# Mutating an antibody Fv against a Bacteroidota glyoxalase superfamily protein

The target is a Glyoxalase/Bleomycin resistance protein/Dioxygenase superfamily protein from Bacteroidota.

Target sequence: MTINHLNLPVSNVAEATTFFESHFDFKCLETKGDNMIAVLRNPADFTLVLMSSKMNRNENTTYPDAFHIGFILDSTEKVNETFSKLKAGGIQLEREPQKIRDSFGFYFYFGELFIEVAHYLD

Starting Fv, with its heavy chain (HC) and light chain (LC) each numbered sequentially: VH: QVQLVESGGGLVQPGGSLRLSCAASGFIIDWAAVSWVRQAPGKGLEWVSAIEFFGDDTYYADSVKGRFTISRDNSKNTLYLQMNSLRAEDTAVYYCARDRRPFISSGSLAVWGQGTLVTVSS VL: QSALTQPASVSGSPGQSITISCTGTSSDIGGSNYVSWYQQHPGKAPKLMIYGVSKRPSGVSNRFSGSKSGNTASLTISGLQAGDEADYYCSSGNSATGSIVFGTGTKVEIK

The predicted pose of the binder on its target:
């Protein structure tokens, strides 16, 4: 049994769709409600549902302090490649990829969304 | 519940040394960006030093570089500031403060301790 | 890097609005989205009032608002109350140097 989808509230569905398509190998399969919802899928068959934060109770646009999502990649080389592509795409990156405990990777923000990109070290 | 408590302040002669402690509760200091900020009597706030979650990077104001060392002990959930070669101008209340984000560059110090007074005098 | 420049004091009457300026350079205020404002009452630790130029932490009144134009950030306090009498500091974060710089501080007086 695996987690096979995430419903993720975002402040701007169109902007977030472009972000995940450009940098994390997702494809938008469907949009609903005039861009209130976008359904994305990656090559691993994981479904990412982006929904407008306007659909949240109280229309909040922030996450709990500890909330983040992670992309675990097959090698340190792919981590460095992803970093370089994000930087070239104008994403603000605070720190270079480095060893963090049992992984090699980096963290960054897309809006209020905290994202990890890492490779687990043996 | 989130709390920072400074200790270790006191009277010291010029050229002396002192170690400040900042005990954290209600959060894990290893996952945080935490700063030391000082305030001389009747004066404004001055950022002194910080340590980040990412890579255990440490940062110092030019006025203290080479004399002060920030560190943390994650098993004790405690931040330290080792102050060597103290000068009269180091006399201040020293606060520890946690950033909203695990990067000091965000500069949004949301949780503060009560402060501890350091007096450097002959 | 030099402290950010703030007026030494700003005064207002109860119910009025006041604005505190925070002037830096293109390398700190002008080039940064990491502007914060702190309130400090005598003998107390600072309290974060504004972060990210204009965002309010939970529990901070909407009478406090922040903005930025060029190299100057501003804190506006509307509906001025006796409890707003305090010192106010701006700050800017710099990701390239890993540093924080504070403003010189502004005393807000209620007359």
């Amino acid at each position: 049994m695996t987690i096979n989808h995430l419903n993720l509230p975002v402040s701007n569905v169109a902007e977030a769709t472009t972000f995940f398509e450009s940098h994390f190998d997702f494809k938008c399969l469907e949009t609903k409600g005039d861009n209130m919802i976008a359904v994305l899928r990656n090559p691993a068959d994981f479904t990412l549902v982006l929904m407008s934060s306007k659909m949240n109770r109280n229309e909040n646009t922030t996450y709990p302090d500890a909330f983040h999502i992670g992309f675990i990649l097959d090698s340190t080389e792919k981590v460095n490649e992803t970093f370089s592509k994000l930087k070239a795409g104008g994403i603000q990156l605070e720190r270079e990829p480095q060893k963090i405990r049992d992984s090699f990777g980096f963290y960054f923000y897309f809006g209020e969304l905290f994202i990890e990109v890492a490779h687990y070290l043996d | 519940q989130v709390q920072l408590v400074e200790s270790g302040g006191g009277l010291v002669q010029p050229g002396g040394s002192l170690r400040l402690s900042c005990a954290a509760s209600g959060f894990i200091i290893d996952w945080a960006a935490v700063s030391w900020v000082r305030q001389a009597p009747g004066k404004g706030l001055e950022w002194v030093s910080a340590i980040e979650f990412f890579g255990d990077d440490t940062y110092y104001a030019d006025s203290v570089k080479g004399r002060f060392t920030i560190s943390r002990d994650n098993s004790k959930n405690t931040l330290y500031l080792q102050m060597n070669s103290l000068r009269a101008e180091d006399t201040a209340v020293y606060y520890c403060a946690r950033d909203r984000r695990p990067f000091i560059s965000s500069g949004s110090l949301a949780v503060w301790g009560q402060g501890t007074l350091v007096t450097v005098s002959s | 890097q030099s402290a950010l420049t703030q007026p030494a004091s700003v005064s207002g009457s109860p119910g009025q609005s006041i604005t505190i300026s925070c002037t830096g350079t293109s390398s700190d205020i002008g080039g940064s989205n990491y502007v914060s404002w702190y309130q400090q009452h005598p003998g107390k630790a600072p309290k974060l009032m504004i972060y990210g130029v204009s965002k309010r932490p939970s529990g901070v009144s909407n009478r406090f608002s922040g903005s930025k134009s060029g190299n100057t950030a501003s804190l506006t306090i509307s509906g001025l109350q006796a409890g707003d009498e305090a010192d106010y500091y701006c700050s800017s974060g710099n990701s390239a140097t890993g540093s924080i710089v504070f403003g010189t501080g502004t005393k807000v007086e209620i007359k």

All structures and outcomes here are computed predictions, and none has been measured in a lab.

## Variant 1: LC S95V

What happens when LC Ser95, in CDR-L3, becomes valine?

Result: Binding is predicted to stay about the same. The serine only grazes target Glu94 and Arg95, while the valine rests against Glu94 and hydrogen-bonds to Arg95 through its backbone. These added contacts bring no clear benefit, so the starting design remains the baseline.

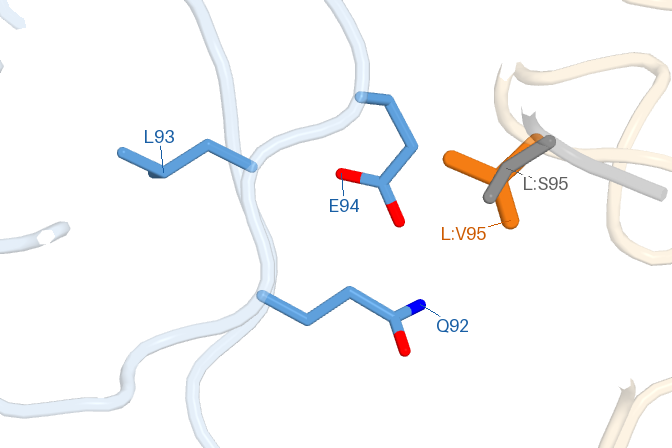
LC S95V beside target Gln92, Leu93 and Glu94, with the old side chain in gray, the new one in orange and target residues in blue. Here and below, any dashes link polar atoms that lie close in one sampled model; the text counts only contacts that most of the models share.

## Variant 2: HC D30Y and W31F

How does CDR-H1 respond to tyrosine in place of HC Asp30 and phenylalanine in place of HC Trp31?

Result: This variant is expected to be a weaker binder. In the baseline, HC Asp30 forms a salt bridge with target Arg101, and HC Trp31 lightly brushes target Arg101 and Tyr107. The variant cannot be placed reliably on the target, so its contacts are unknown. Losing the negative charge is a plausible cost, though the smaller ring at HC 31 may also matter. Neither mutation is kept.

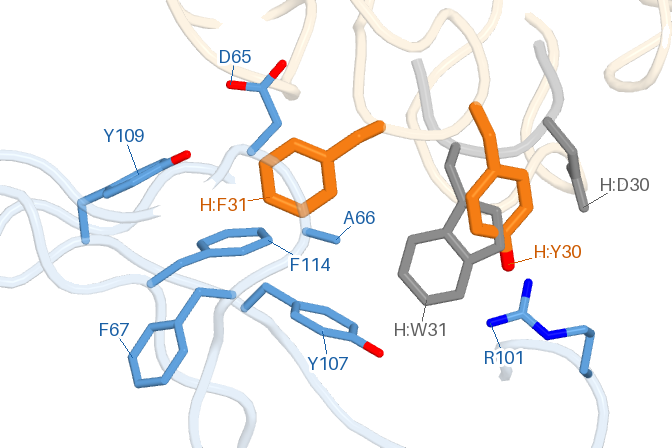
HC D30Y and W31F, shown with target residues including Asp65, Arg101 and Tyr107.

## Variant 3: HC E52Y and F54Q, LC K55R

What if HC Glu52 becomes tyrosine and HC Phe54 becomes glutamine in CDR-H2, while LC Lys55 becomes arginine in CDR-L2?

Result: Together, the mutations are predicted to impair binding. HC Glu52 pairs with the positive charge of target Arg95, and HC Phe54 lies across a patch that includes target Arg95, Ile100, Phe106 and Tyr107. LC Lys55 has no consistent contact. No dependable pose emerges for the variant, but giving up both a salt bridge and a broad hydrophobic contact could explain the decline. The baseline stands.

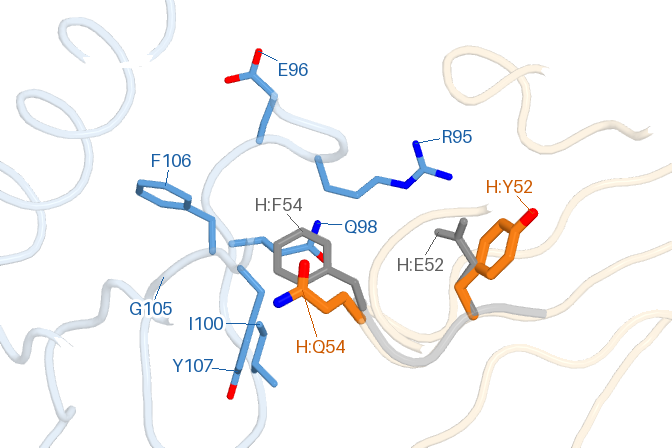
HC E52Y and F54Q laid onto the baseline pose, near target Arg95, Ile100 and Tyr107.

## Variant 4: HC P102R, LC S95T

What comes of replacing HC Pro102 in CDR-H3 with arginine, and LC Ser95 with threonine?

Result: The pair is predicted to improve binding. The proline sits against target Tyr109 and Phe114. Arginine keeps the Phe114 contact, uses its backbone to hydrogen-bond to Tyr109, and reaches target Asp65, forming a salt bridge and a hydrogen bond to that residue's backbone. A long, positively charged side chain seems well suited to aromatic rings with an acid nearby.

LC Thr95, like the serine, only skims the target. The arginine is therefore the likelier cause, although it is not tried alone. Both mutations enter the baseline.

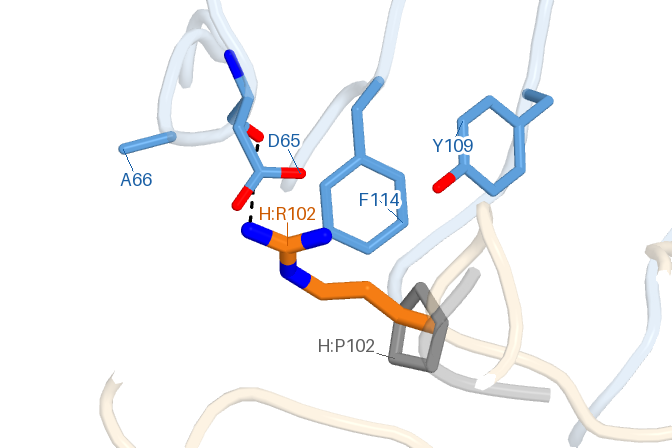
HC P102R with target Asp65, Ala66, Tyr109 and Phe114.

## Variant 5: HC I28T, D30E and D57N

How does the design fare with threonine for HC Ile28 and glutamate for HC Asp30 in CDR-H1, plus asparagine for HC Asp57 in CDR-H2?

Result: A stronger binder is expected. HC Ile28 has no stable contact, whereas the backbone of HC Thr28 hydrogen-bonds to target Asp65. HC Glu30 preserves the salt bridge to target Arg101 with a longer side chain. HC Asn57 gives up a salt bridge to target Arg95 and only brushes Arg95 and Gln98.

Elsewhere, HC Trp31 settles against target Ala66, and LC Tyr34 against target Glu94. A closer fit of CDR-H1 may outweigh the lost charge pair, but the individual effects cannot be separated. All three mutations are carried forward.

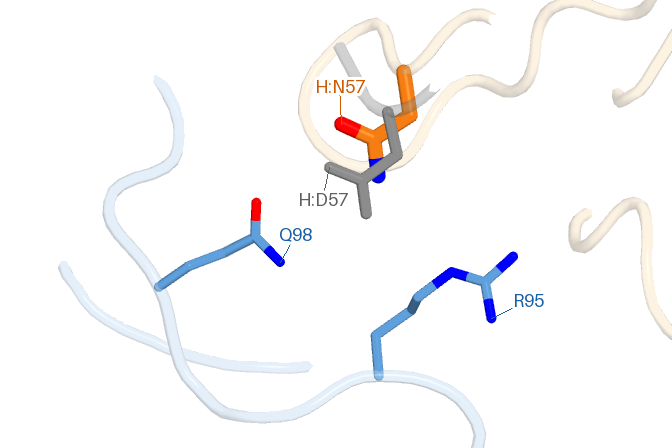
HC D57N next to target Arg95 and Gln98.

## Variant 6: HC R101H, LC G98K

What is the effect of changing HC Arg101 in CDR-H3 to histidine and LC Gly98 in CDR-L3 to lysine?

Result: These mutations are predicted to impair binding. HC Arg101 leans on target Tyr109, hydrogen-bonds to the backbone of Gly111 and forms a salt bridge with Glu112. The shorter, mostly neutral histidine retains only the Tyr109 contact. Meanwhile, LC Lys98 presses against target Arg95, which the glycine hardly reaches, bringing two positive charges together. Either change could be responsible, and both are dropped.

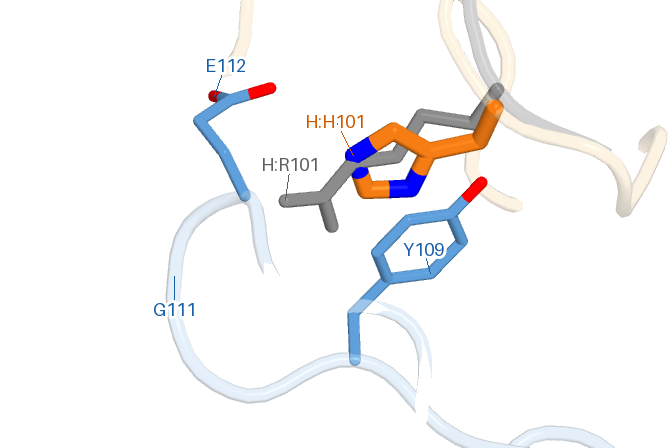
HC R101H alongside target Tyr109, Gly111 and Glu112.

## Variant 7: HC F54W

What does a larger ring do when tryptophan replaces HC Phe54?

Result: The tryptophan variant is expected to be a weaker binder. Both side chains lie against target Ile100 and Tyr107, so the contacts do not explain the difference. The extra bulk may simply be harder to accommodate. Phenylalanine stays in the baseline.

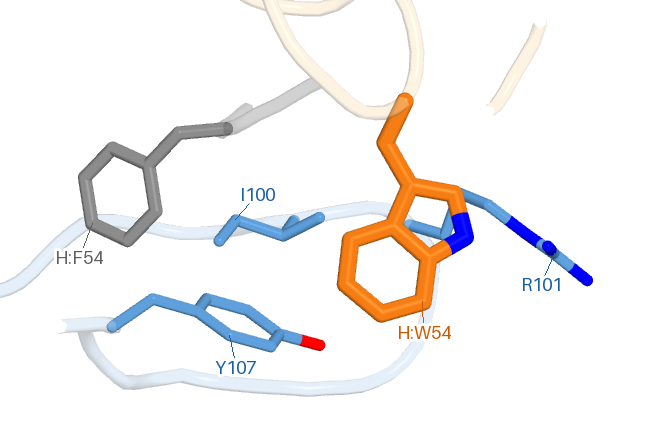
HC F54W near target Ile100, Arg101 and Tyr107, with the baseline binder laid onto the variant's pose.

## Variant 8: HC I104D

How does an aspartate in place of HC Ile104, in CDR-H3, affect the design?

Result: This single mutation is predicted to impair binding severely. The isoleucine makes only glancing contact with target Arg95, and the variant has no trustworthy pose, so contacts say little about why. An acid here might be repelled by nearby target Glu94, or it might alter the shape of the loop. The mutation is discarded.

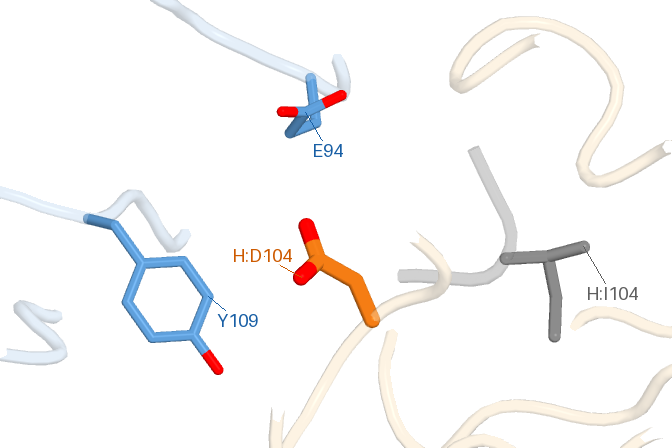
HC I104D laid onto the baseline pose, with target Glu94 and Tyr109.

## Variant 9: HC F27N, LC Y34F and T95A

What follows when HC Phe27 in CDR-H1 becomes asparagine, LC Tyr34 in CDR-L1 becomes phenylalanine, and LC Thr95 becomes alanine?

Result: The prediction is a weaker binder. HC Asn27 gains a hydrogen bond to target Asp65, which HC Phe27 only grazes. LC Phe34 still rests on target Gln92 and Glu94, but without the tyrosine hydroxyl it loses the hydrogen bonds to both. LC Ala95 lacks the backbone hydrogen bond that the threonine makes to target Arg95 in the current baseline.

HC Trp31 also loses its packing against target Ala66 and His68. The combined losses appear to outweigh the gain, and the baseline is unchanged.

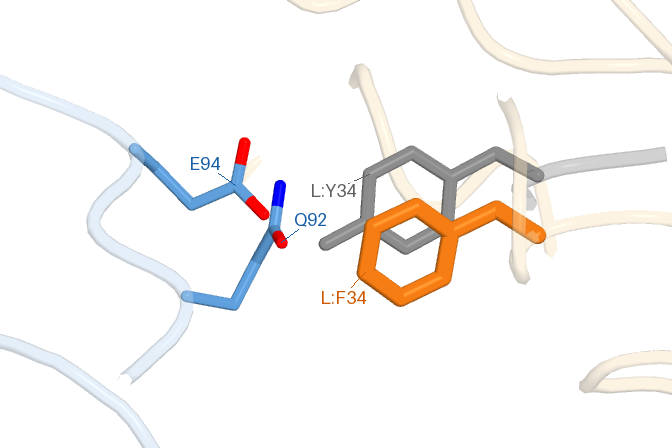
LC Y34F beside target Gln92 and Glu94.

## Variant 10: HC E52W and S105Y

What if tryptophan replaces HC Glu52 and tyrosine replaces HC Ser105 in CDR-H3?

Result: This variant is expected to be a much weaker binder. The original residues engage neighbors on a target loop: HC Glu52 forms a salt bridge with Arg95, and HC Ser105 hydrogen-bonds to Glu94. Where the variant would sit is uncertain. Large aromatic rings may crowd this charged loop, and the charge pair is necessarily lost. Neither mutation is retained.

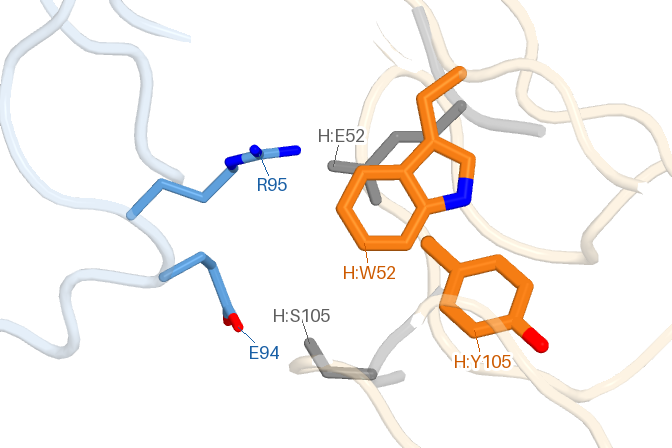
HC E52W and S105Y with target Glu94 and Arg95.

## Variant 11: HC F54L, LC T95S

What happens when HC Phe54 becomes leucine and LC Thr95 returns to serine?

Result: The combination is predicted to improve binding. The phenylalanine contacts target Ile100 and Tyr107. Leucine keeps Tyr107 but trades Ile100 for target Arg101, to which its backbone also hydrogen-bonds. HC Thr28 gains packing against target Asp65, while LC Ser95 loses the threonine's backbone hydrogen bond to target Arg95.

A compact, branched hydrophobic residue may let CDR-H2 sit closer to target Arg101, though leucine's effect is not isolated. Both mutations join the baseline.

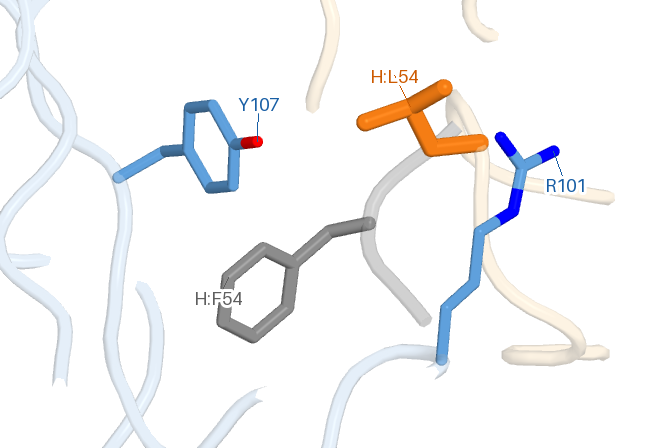
HC F54L with target Arg101 and Tyr107, the previous binder laid onto the variant's pose.

## Variant 12: HC E30D and L54M

How do aspartate for HC Glu30 and methionine for HC Leu54 play out?

Result: They are predicted to impair binding sharply. HC Asp30 keeps the salt bridge to target Arg101. HC Met54 keeps the packing and backbone hydrogen bond to that same arginine, but touches target Ile100 instead of Tyr107. Farther away, HC Thr28 and HC Trp31 both lose their hold on target Asp65.

These chemically mild swaps may shift CDR-H1 away from Asp65, although which one matters more is unclear. The baseline keeps glutamate and leucine.

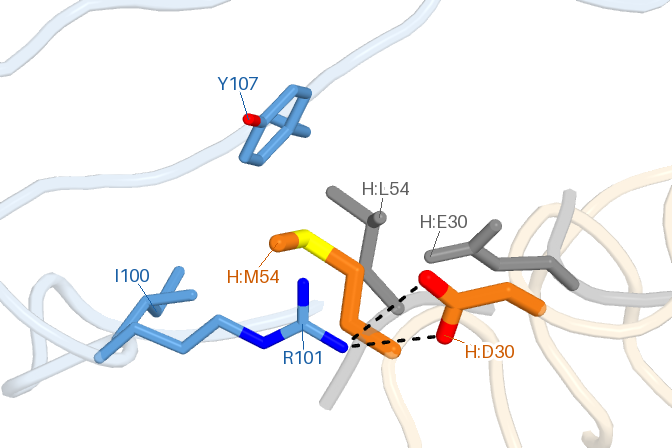
HC E30D and L54M near target Ile100, Arg101 and Tyr107.

## Variant 13: HC S105G

What does changing HC Ser105 to glycine do?

Result: The glycine variant is expected to be a stronger binder. The serine's hydrogen bond to target Glu94 disappears, and glycine makes no lasting contact of its own, but its neighbors rearrange. HC Arg101 gives up its bonds to target Gly111 and Glu112 for a salt bridge with Glu94. HC Ser106 gains a hydrogen bond to target Glu94 as LC Tyr34 loses one, and the backbone of HC Ile104 bonds to target Arg95.

Glycine's small size and backbone freedom probably allow CDR-H3 to fit this target loop better. The mutation is kept.

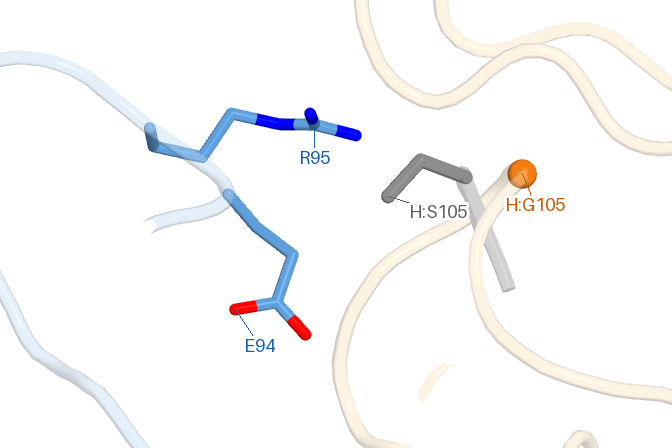
HC S105G next to target Glu94 and Arg95.

## Variant 14: HC R102Q and F103G

How does CDR-H3 respond when HC Arg102 becomes glutamine and HC Phe103 becomes glycine?

Result: A far weaker binder is expected. Glutamine keeps the backbone hydrogen bond to target Tyr109, but loses the arginine's other bonds to Tyr109 and the Asp65 backbone, along with its Phe114 contact. HC Phe103 nestles among target Glu94, Arg95, Tyr107, Tyr109 and Phe114, whereas glycine scarcely reaches Phe114.

HC Ile104 moves against target Glu94, Tyr107 and Phe114, apparently without making up for the missing ring, and HC Thr28 and HC Trp31 let go of target Asp65. Both mutations are left out.

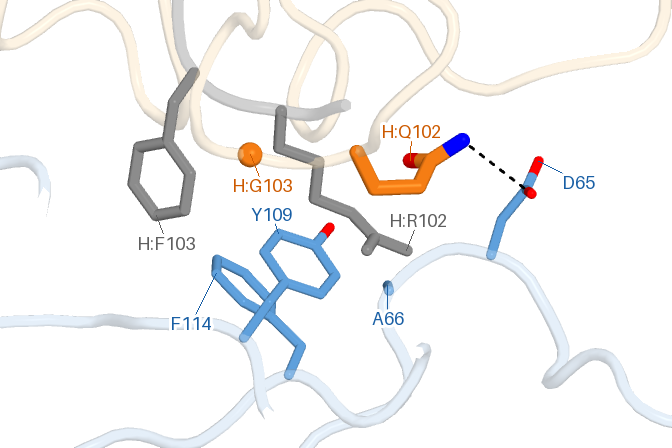
HC R102Q and F103G with target Asp65, Ala66, Tyr109 and Phe114, the baseline binder laid onto the variant's pose.

## The final design: HC I28T, D30E, F54L, D57N, P102R and S105G

Variant 13 is the best overall and is expected to be a much stronger binder than the starting Fv. Its interface is modelled with confidence, and its light chain sequence is the same as at the start.

Final sequence: VH: QVQLVESGGGLVQPGGSLRLSCAASGFTIEWAAVSWVRQAPGKGLEWVSAIEFLGDNTYYADSVKGRFTISRDNSKNTLYLQMNSLRAEDTAVYYCARDRRRFIGSGSLAVWGQGTLVTVSS VL: QSALTQPASVSGSPGQSITISCTGTSSDIGGSNYVSWYQQHPGKAPKLMIYGVSKRPSGVSNRFSGSKSGNTASLTISGLQAGDEADYYCSSGNSATGSIVFGTGTKVEIK

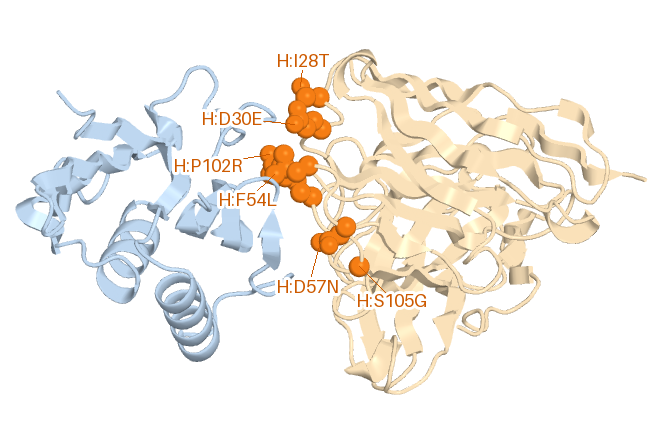
The whole final complex, with the target in pale blue, the binder in pale orange and side chains that differ from the start as orange spheres.

## What this target wants from a binder

The predictions favor aromatic cover for target Tyr107, Tyr109 and Phe114. HC Phe103 spans this patch, with help from HC Trp31 and HC Phe53. Beside it, they favor arginine at HC 102, which links the rings to target Asp65, and a compact hydrophobic residue at HC 54. Leucine fills that role in the best design, while tryptophan alone is predicted to impair binding, as are the combinations containing glutamine or methionine there.

Around that patch, the models favor complementary charges and hydrogen bonds: HC Glu30 for target Arg101, HC Glu52 and HC Tyr59 for target Arg95, HC Arg101 and HC Ser106 for target Glu94, and LC Tyr34 for target Gln92. HC Thr28 and HC Trp31 hold CDR-H1 against target Asp65, and both variants that lose this contact are expected to be far weaker binders. Glycine at HC 105 is the only predicted gain traced to a single mutation, and it seems to work through its neighbors.

The predictions argue against aspartate at HC 104. With less certainty, because these mutations come in combinations, they also disfavor aromatic rings in place of the acids at HC 30 and HC 52, a bulky residue at HC 105, a positive charge beside target Arg95, removal of the LC Tyr34 hydroxyl, and shorter side chains at HC 101 to 103.